A nanobody against an RNA-binding S4 domain

The surface covered by this nanobody, on an RNA-binding S4 domain-containing protein from Negativicutes, took in a helical stretch, neighbouring loops and the start of a strand. It offered hydrophobic side chains, several aspartates and exposed backbone. All structures and effects described here come from a prediction model and may not reflect real binding.

Target sequence: MEDIAISTPSINLDQLLKWAGIIDTGGQIIPMLEDSMIKLNGNVVSERRKKIYPGDVIEIDGVGKYKVIPE

Starting nanobody: EVQLVESGGGLVQAGGSLRLSCVASGITLGDFIQAWYRQPPGNERDWVATIKGEILLYADSVKGRFTVSRDNAKNTLYLQMNSLEPEDTATYYCWDRRNDIWGQGTLVTVSS

Backbone model:
């Protein structure tokens, strides 16, 4: 499980994946969400701009598992 | 028997190119999730690229240099590797998410 550090109190899911280098543009998340590829703390997420906080765990099918941490 | 078999690895000089193949038998790859991972000598397995239908995702370290693709008629997953660097040296594995199976791996060595 890899760490993704954020310097803000929260970050939208699409921006988190862009920041982590998993996607190049925020819009790339849309087909991933439609295919239920992304879990937040074990639950499938469908909201592109879901707020993510330090301590949250993101799991992406076919990619990896990431823990969000403060900078 | 269900299996994934990688091929196309070898010794290549920095700046060179290789194309890896992953042939599936006993299963159909289809539009489902497949991925390439790599394990550098003495290190953990790292994610490289993922394909699902038209979704293509790449690790930052390989963006712009590697391209994942799938030929469903040949039931084969590909990884085109261009502009190879010594840090790309690793055993490369293909993975099929639906059946949770891995290939045996193919070694890529990039010399400086």
């Amino acid at each position: 499980m890899e760490d993704i550090a954020i310097s803000t109190p929260s970050i939208n899911l699409d921006q988190l994946l862009k920041w982590a280098g998993i996607i190049d543009t925020g819009g790339q998340i849309i087909p991933m969400l439609e295919d239920s590829m992304i879990k937040l703390n074990g639950n499938v997420v469908s909201e592109r701009r879901k707020k993510i906080y330090p301590g949250d765990v993101i799991e992406i099918d076919g990619v990896g598992k990431y823990k969000v941490i403060p900078e | 028997e269900v299996q994934l078999v990688e091929s196309g690895g070898g010794l290549v000089q920095a700046g060179g190119s290789l194309r890896l193949s992953c042939v599936a038998s006993g299963i159909t790859l289809g539009d489902f999730i497949q991925a390439w991972y790599r394990q550098p000598p003495g290190n953990e397995r790292d994610w490289v690229a993922t394909i699902k239908g038209e979704i293509l995702l790449y690790a930052d370290s390989v963006k712009g240099r590697f391209t994942v693709s799938r030929d469903n008629a040949k039931n084969t997953l590909y990884l085109q590797m261009n502009s190879l660097e010594p840090e790309d040296t690793a055993t490369y594995y293909c993975w099929d998410r639906r059946n949770d199976i891995w290939g045996q791996g193919t070694l890529v060595t990039v010399s400086s």

Residues are numbered sequentially along each chain, without an antibody numbering scheme. Every substitution was made in the binder, on the best design so far, called the incumbent.

Variant L57→S was predicted to be a weaker binder than the starting design. In CDR2, L57 had rested against the target's M32, whereas the serine variant had no reliable pose. A small polar side chain probably covered the methionine poorly.

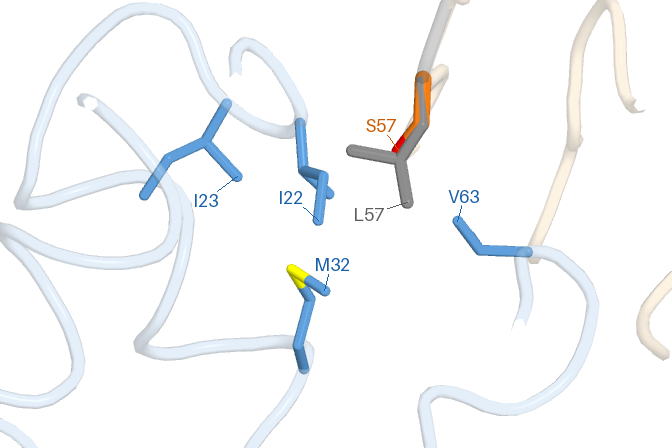
L57→S laid onto the earlier pose near target I22, M32 and V63, with the old side chain gray, the new one orange and target residues blue. In every panel, a dashed line is a polar contact in that particular model; the text counts only contacts that most of the models share.

The interface after L57→R was also likely worse than the incumbent's. No convincing complex emerged. Arginine has ample length, but presumably brought an unwelcome charge to the hydrophobic surface around target M32.

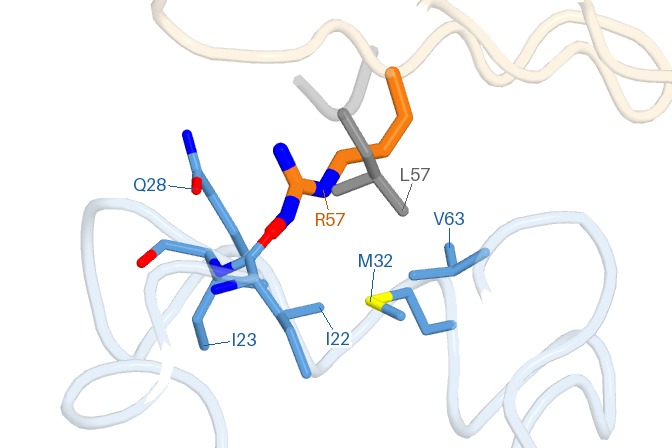
L57→R with target I22, Q28, M32 and V63.

According to the prediction, the K52→H variant bound less well. This CDR2 lysine had lain against target D35 and M37, forming a salt bridge with the aspartate. Histidine, shorter and mostly neutral, was probably unable to replace that pairing, and the pose became uncertain.

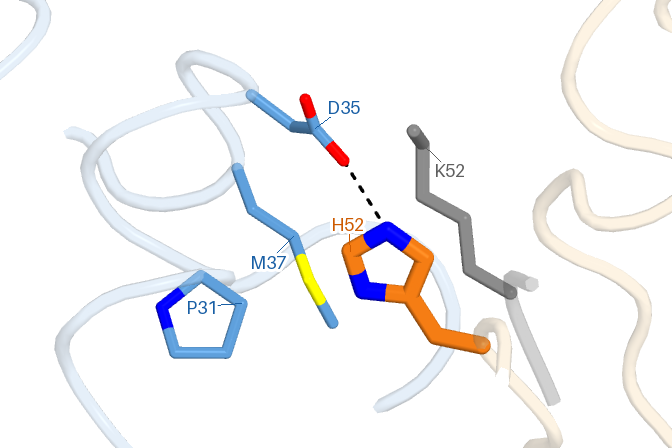
K52→H with target P31, D35 and M37.

Predicted affinity after T50→S was reduced. The CDR2 threonine had both touched target G62 and hydrogen-bonded to its backbone. Serine retains the hydroxyl yet gave no dependable pose, suggesting that threonine's methyl group helped to fill the space or orient the bond.

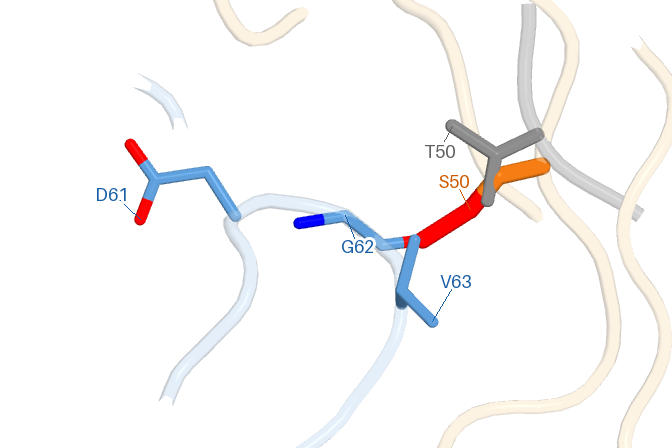
T50→S with target D61, G62 and V63.

I55→G probably left the binder holding the target less tightly. In CDR2, I55 had covered the target's helical P31 and M32. Glycine removes that hydrophobic cover and can loosen a loop, either of which might explain why the model could not place the variant with confidence.

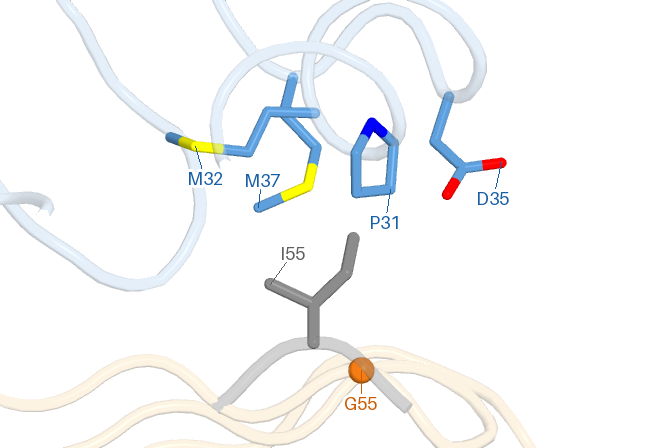
I55→G with target P31, M32 and D35.

Variant R97→L behaved in the model as a compromised binder. The CDR3 arginine had leaned on target D61 and formed a salt bridge with it. Leucine offers a carboxylate no partner, a plausible reason that the pose was left unresolved.

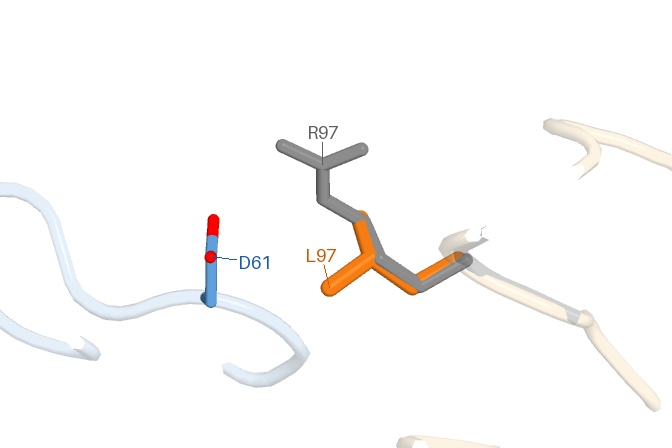
R97→L laid onto the earlier pose beside target D61.

With I55→V and L56→S together, the interface was likely poorer than the incumbent's. Valine shortened the side chain that had met target P31 and M32, while its CDR2 neighbour L56 had made no consistent contact. No trustworthy pose resulted, and the two effects could not be separated.

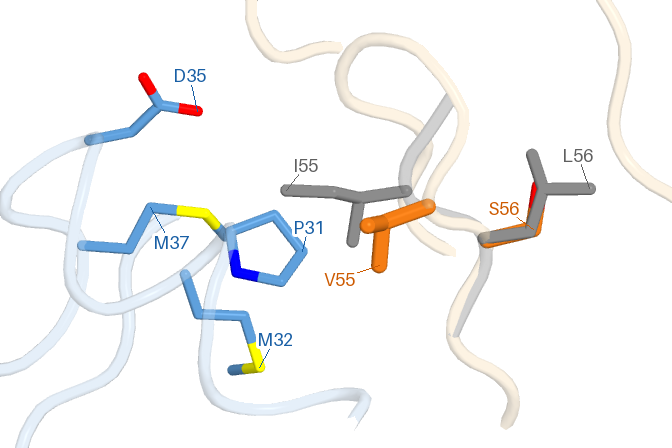
I55→V and L56→S with target P31, M32 and D35.

The design combining I55→Y and W95→T was predicted to bind less well. It put a large polar aromatic where isoleucine had met target P31 and M32, and removed a CDR3 tryptophan that had grazed target G62. Either substitution could have accounted for the indeterminate pose.

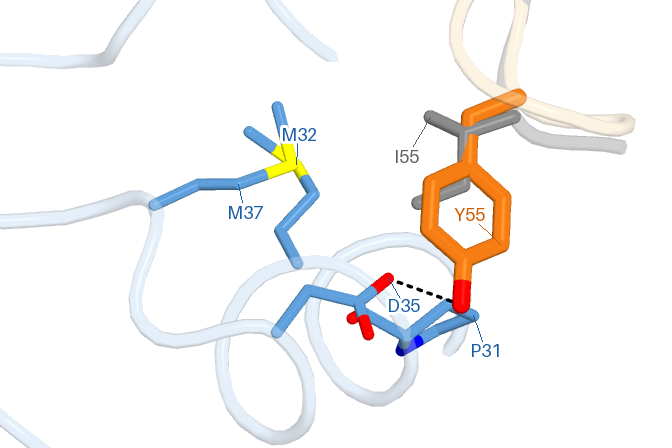
I55→Y with target P31, M32 and M37.

Computed affinity after F32→G and I33→L was greatly improved, and this design became the incumbent. In CDR1, I33 had touched only target D61, whereas L33 reached M37 as well, and the binder's A35 settled against target G62. Binder position 32 made no lasting contact with either side chain. Leucine's branching may have suited the methionine, but glycine may have reshaped the loop, so the credit belonged to the pair.

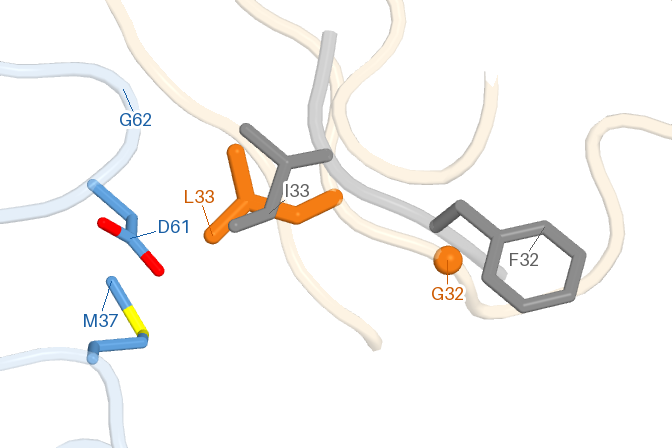
I33→L and F32→G with target M37, D61 and G62.

L57→F probably left the binder attached much less tightly. Phenylalanine kept the contact with target M32 and added I22 and V63, while binder residues W47, K52 and I55 also gained contacts. However, the binder's L33 left target D61, its A35 left G62, and its framework Y37 lost a hydrogen bond to the backbone of V63. The ring apparently shifted the binder off that loop and strand. Taken with serine and arginine, this suggested a site for a hydrophobe of moderate size.

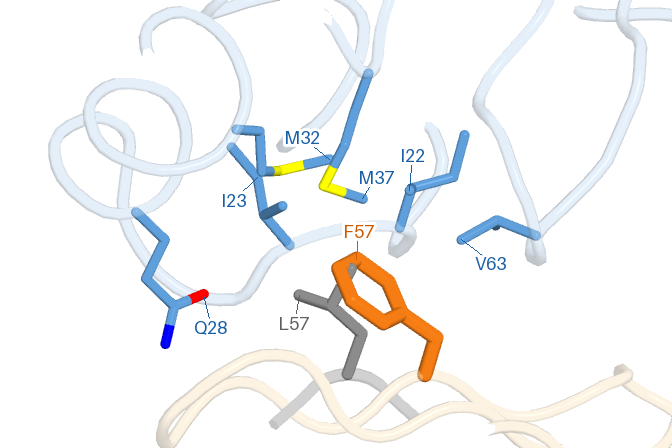
L57→F with target I22, M32 and V63.

Variant N99→A emerged from the model as a much improved binder and became the incumbent. Neither side chain at this CDR3 position contacted the target steadily, so the contacts did not explain the gain.

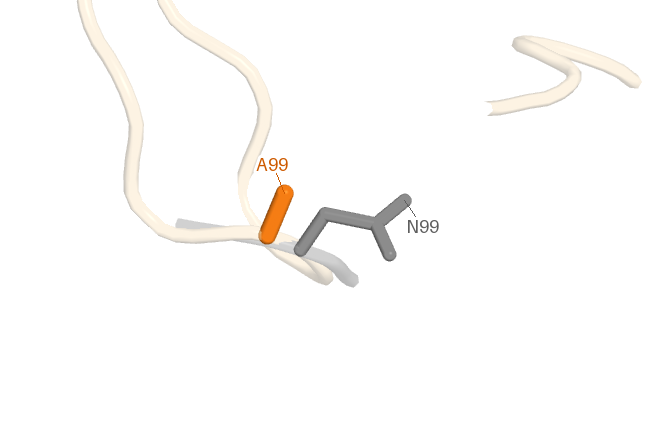
N99→A, with no target residue close enough to be drawn.

The interface after L33→H was likely far worse than the incumbent's. Histidine stayed against target D61 and hydrogen-bonded to its backbone, but gave up M37. Although the binder's framework K63 gained contact with target D24, its A35 and T50 came away from G62 and its Y37 from V63. The new bond seemed a poor exchange for a close hydrophobic fit.

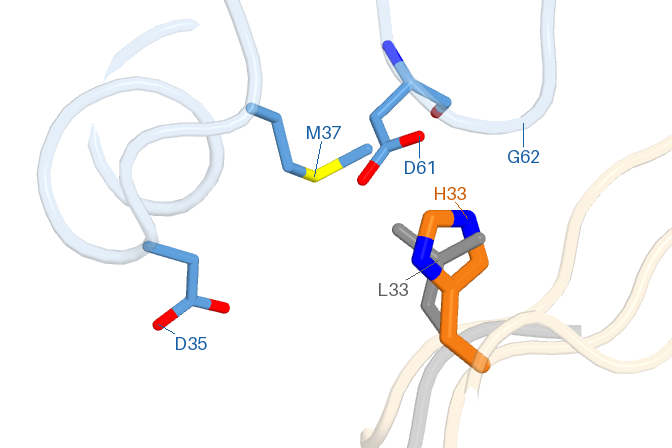
L33→H with target M37, D61 and G62.

According to the prediction, the I55→L variant bound better, and it was carried forward. Isoleucine had touched target P31 and M32; leucine kept P31 and exchanged M32 for Q28 and M37. The binder's L56 also gained a backbone hydrogen bond to target Q28. With the size unchanged, moving the branch point outward probably let CDR2 sit more closely along the helix.

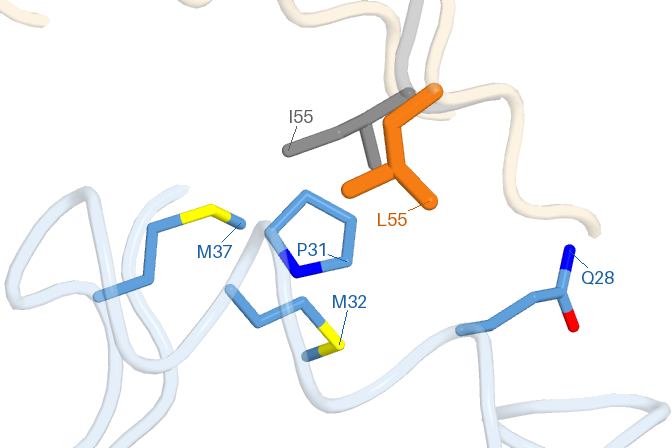
I55→L with target Q28, P31, M32 and M37.

Predicted affinity after T50→D and L56→N was sharply reduced. T50 had been hydrogen-bonded to the backbone of target G62, and L56 through its own backbone to Q28, but the variant had no credible pose. A carboxylate may have been costly to bury against G62, although the asparagine could also have contributed.

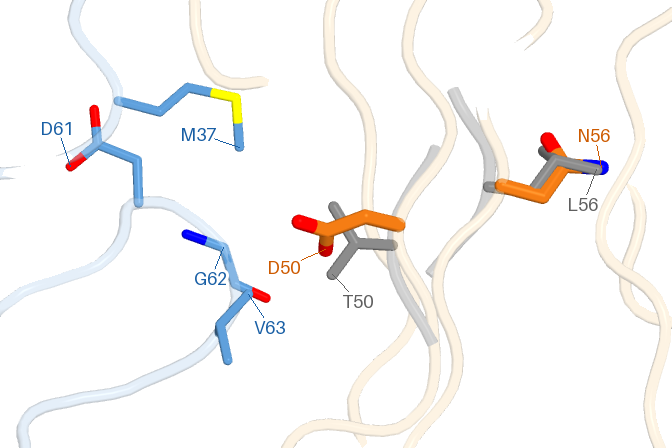
T50→D and L56→N with target D61, G62 and V63.

L33→F probably weakened binding greatly. Phenylalanine retained target M37 and D61 and added G62. Yet the binder's Y37 lost a hydrogen bond to the G62 backbone, its T50 no longer lay against that glycine, and its K52 lost the salt bridge to target D35. As with histidine, a rigid ring seemed to displace neighbours that leucine had accommodated.

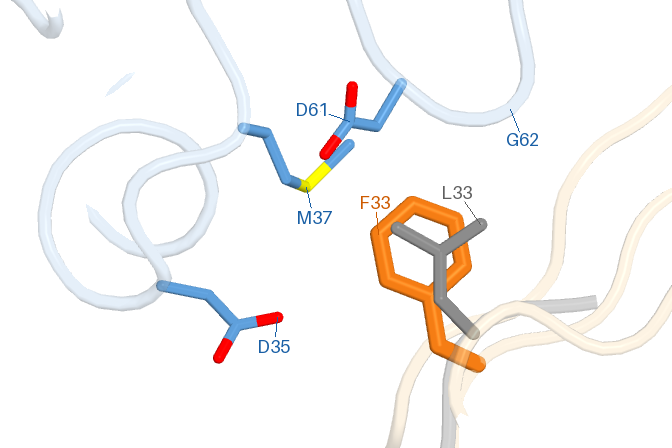
L33→F with target D35, M37, D61 and G62.

Variant Y58→H was modelled as roughly equivalent to the incumbent, which was retained. The CDR2 tyrosine had only brushed target G21 and I22, and histidine brushed G21 alone, consistent with a peripheral position. The backbone bond from binder L56 to target Q28 disappeared at no evident cost.

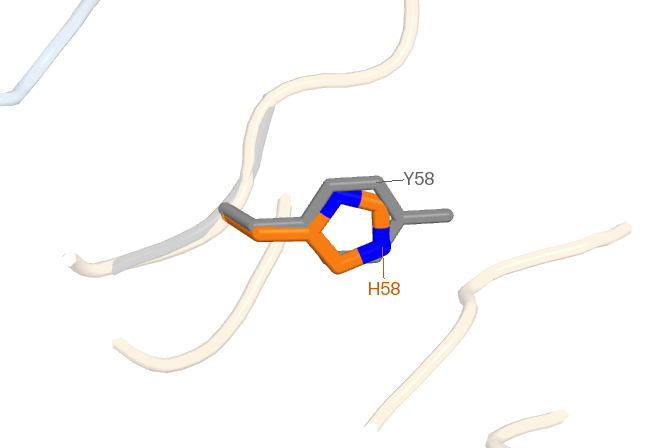
Y58→H, with no target residue close enough to be drawn.

The interface after L55→F was likely worse than the incumbent's. Phenylalanine kept target Q28 and P31 but traded M37 for M32. The binder's L56 lost its bond to Q28, and its framework D60 came near the like-charged target D24. Since the same bond had been lost harmlessly with Y58→H, the ring's fit and the charge repulsion were the more plausible causes.

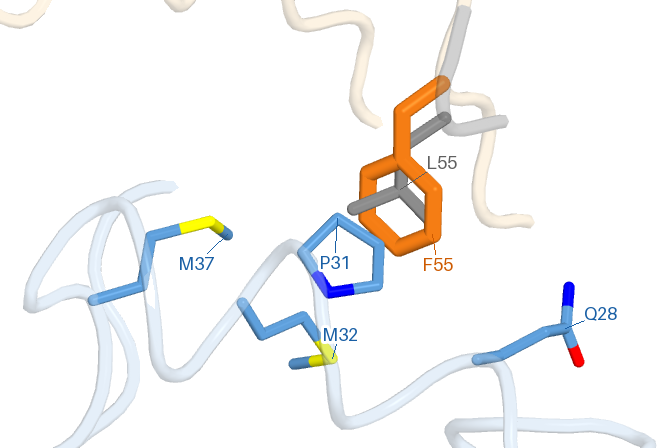
L55→F with target Q28, P31 and M32.

The best design overall thus carried F32→G, I33→L, I55→L and N99→A. It was predicted to bind far better than the starting nanobody, with a confidently modelled interface.

Final nanobody: EVQLVESGGGLVQAGGSLRLSCVASGITLGDGLQAWYRQPPGNERDWVATIKGELLLYADSVKGRFTVSRDNAKNTLYLQMNSLEPEDTATYYCWDRRADIWGQGTLVTVSS

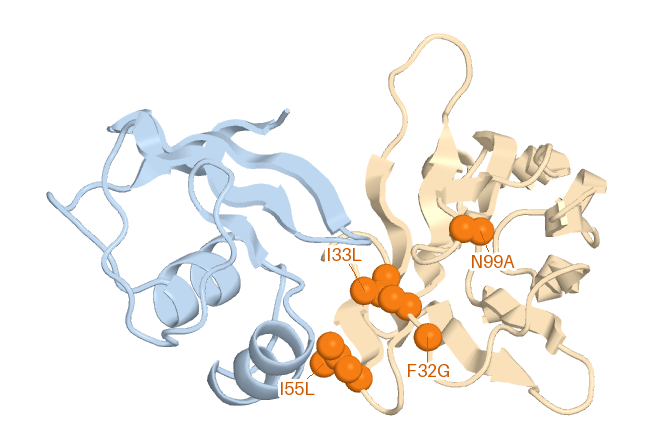
The final complex, with the target pale blue, the binder pale orange and side chains that differ from the start as orange spheres.

For this target, the predictions favored a close fit around G62 and V63. The binder's Y37, W47 and T50 hydrogen-bonded to the backbone there, while its A35 and W95 lay against the glycine. Threonine was preferred at binder position 50, where even serine fell short. Around this centre, the model favored leucine at three binder positions: 33 against target M37 and D61, 55 against Q28, P31 and M37, and 57 against M32. It also favored long, positively charged side chains facing the aspartates, with binder K52 paired to target D35 and R97 to both D35 and D61. Binder K63 paired with target D24, though it was never varied. Glycine at binder position 32, tested only with L33, and alanine at 99 belonged to the favored design without steady contacts of their own.

The predictions argued against rings at the three leucine positions, against small or charged residues on the hydrophobic helix surface, and against removing the charge at binder position 52 or 97. Extra contacts at one side chain did not pay when the binder's other residues lost their hold on target G62 and V63.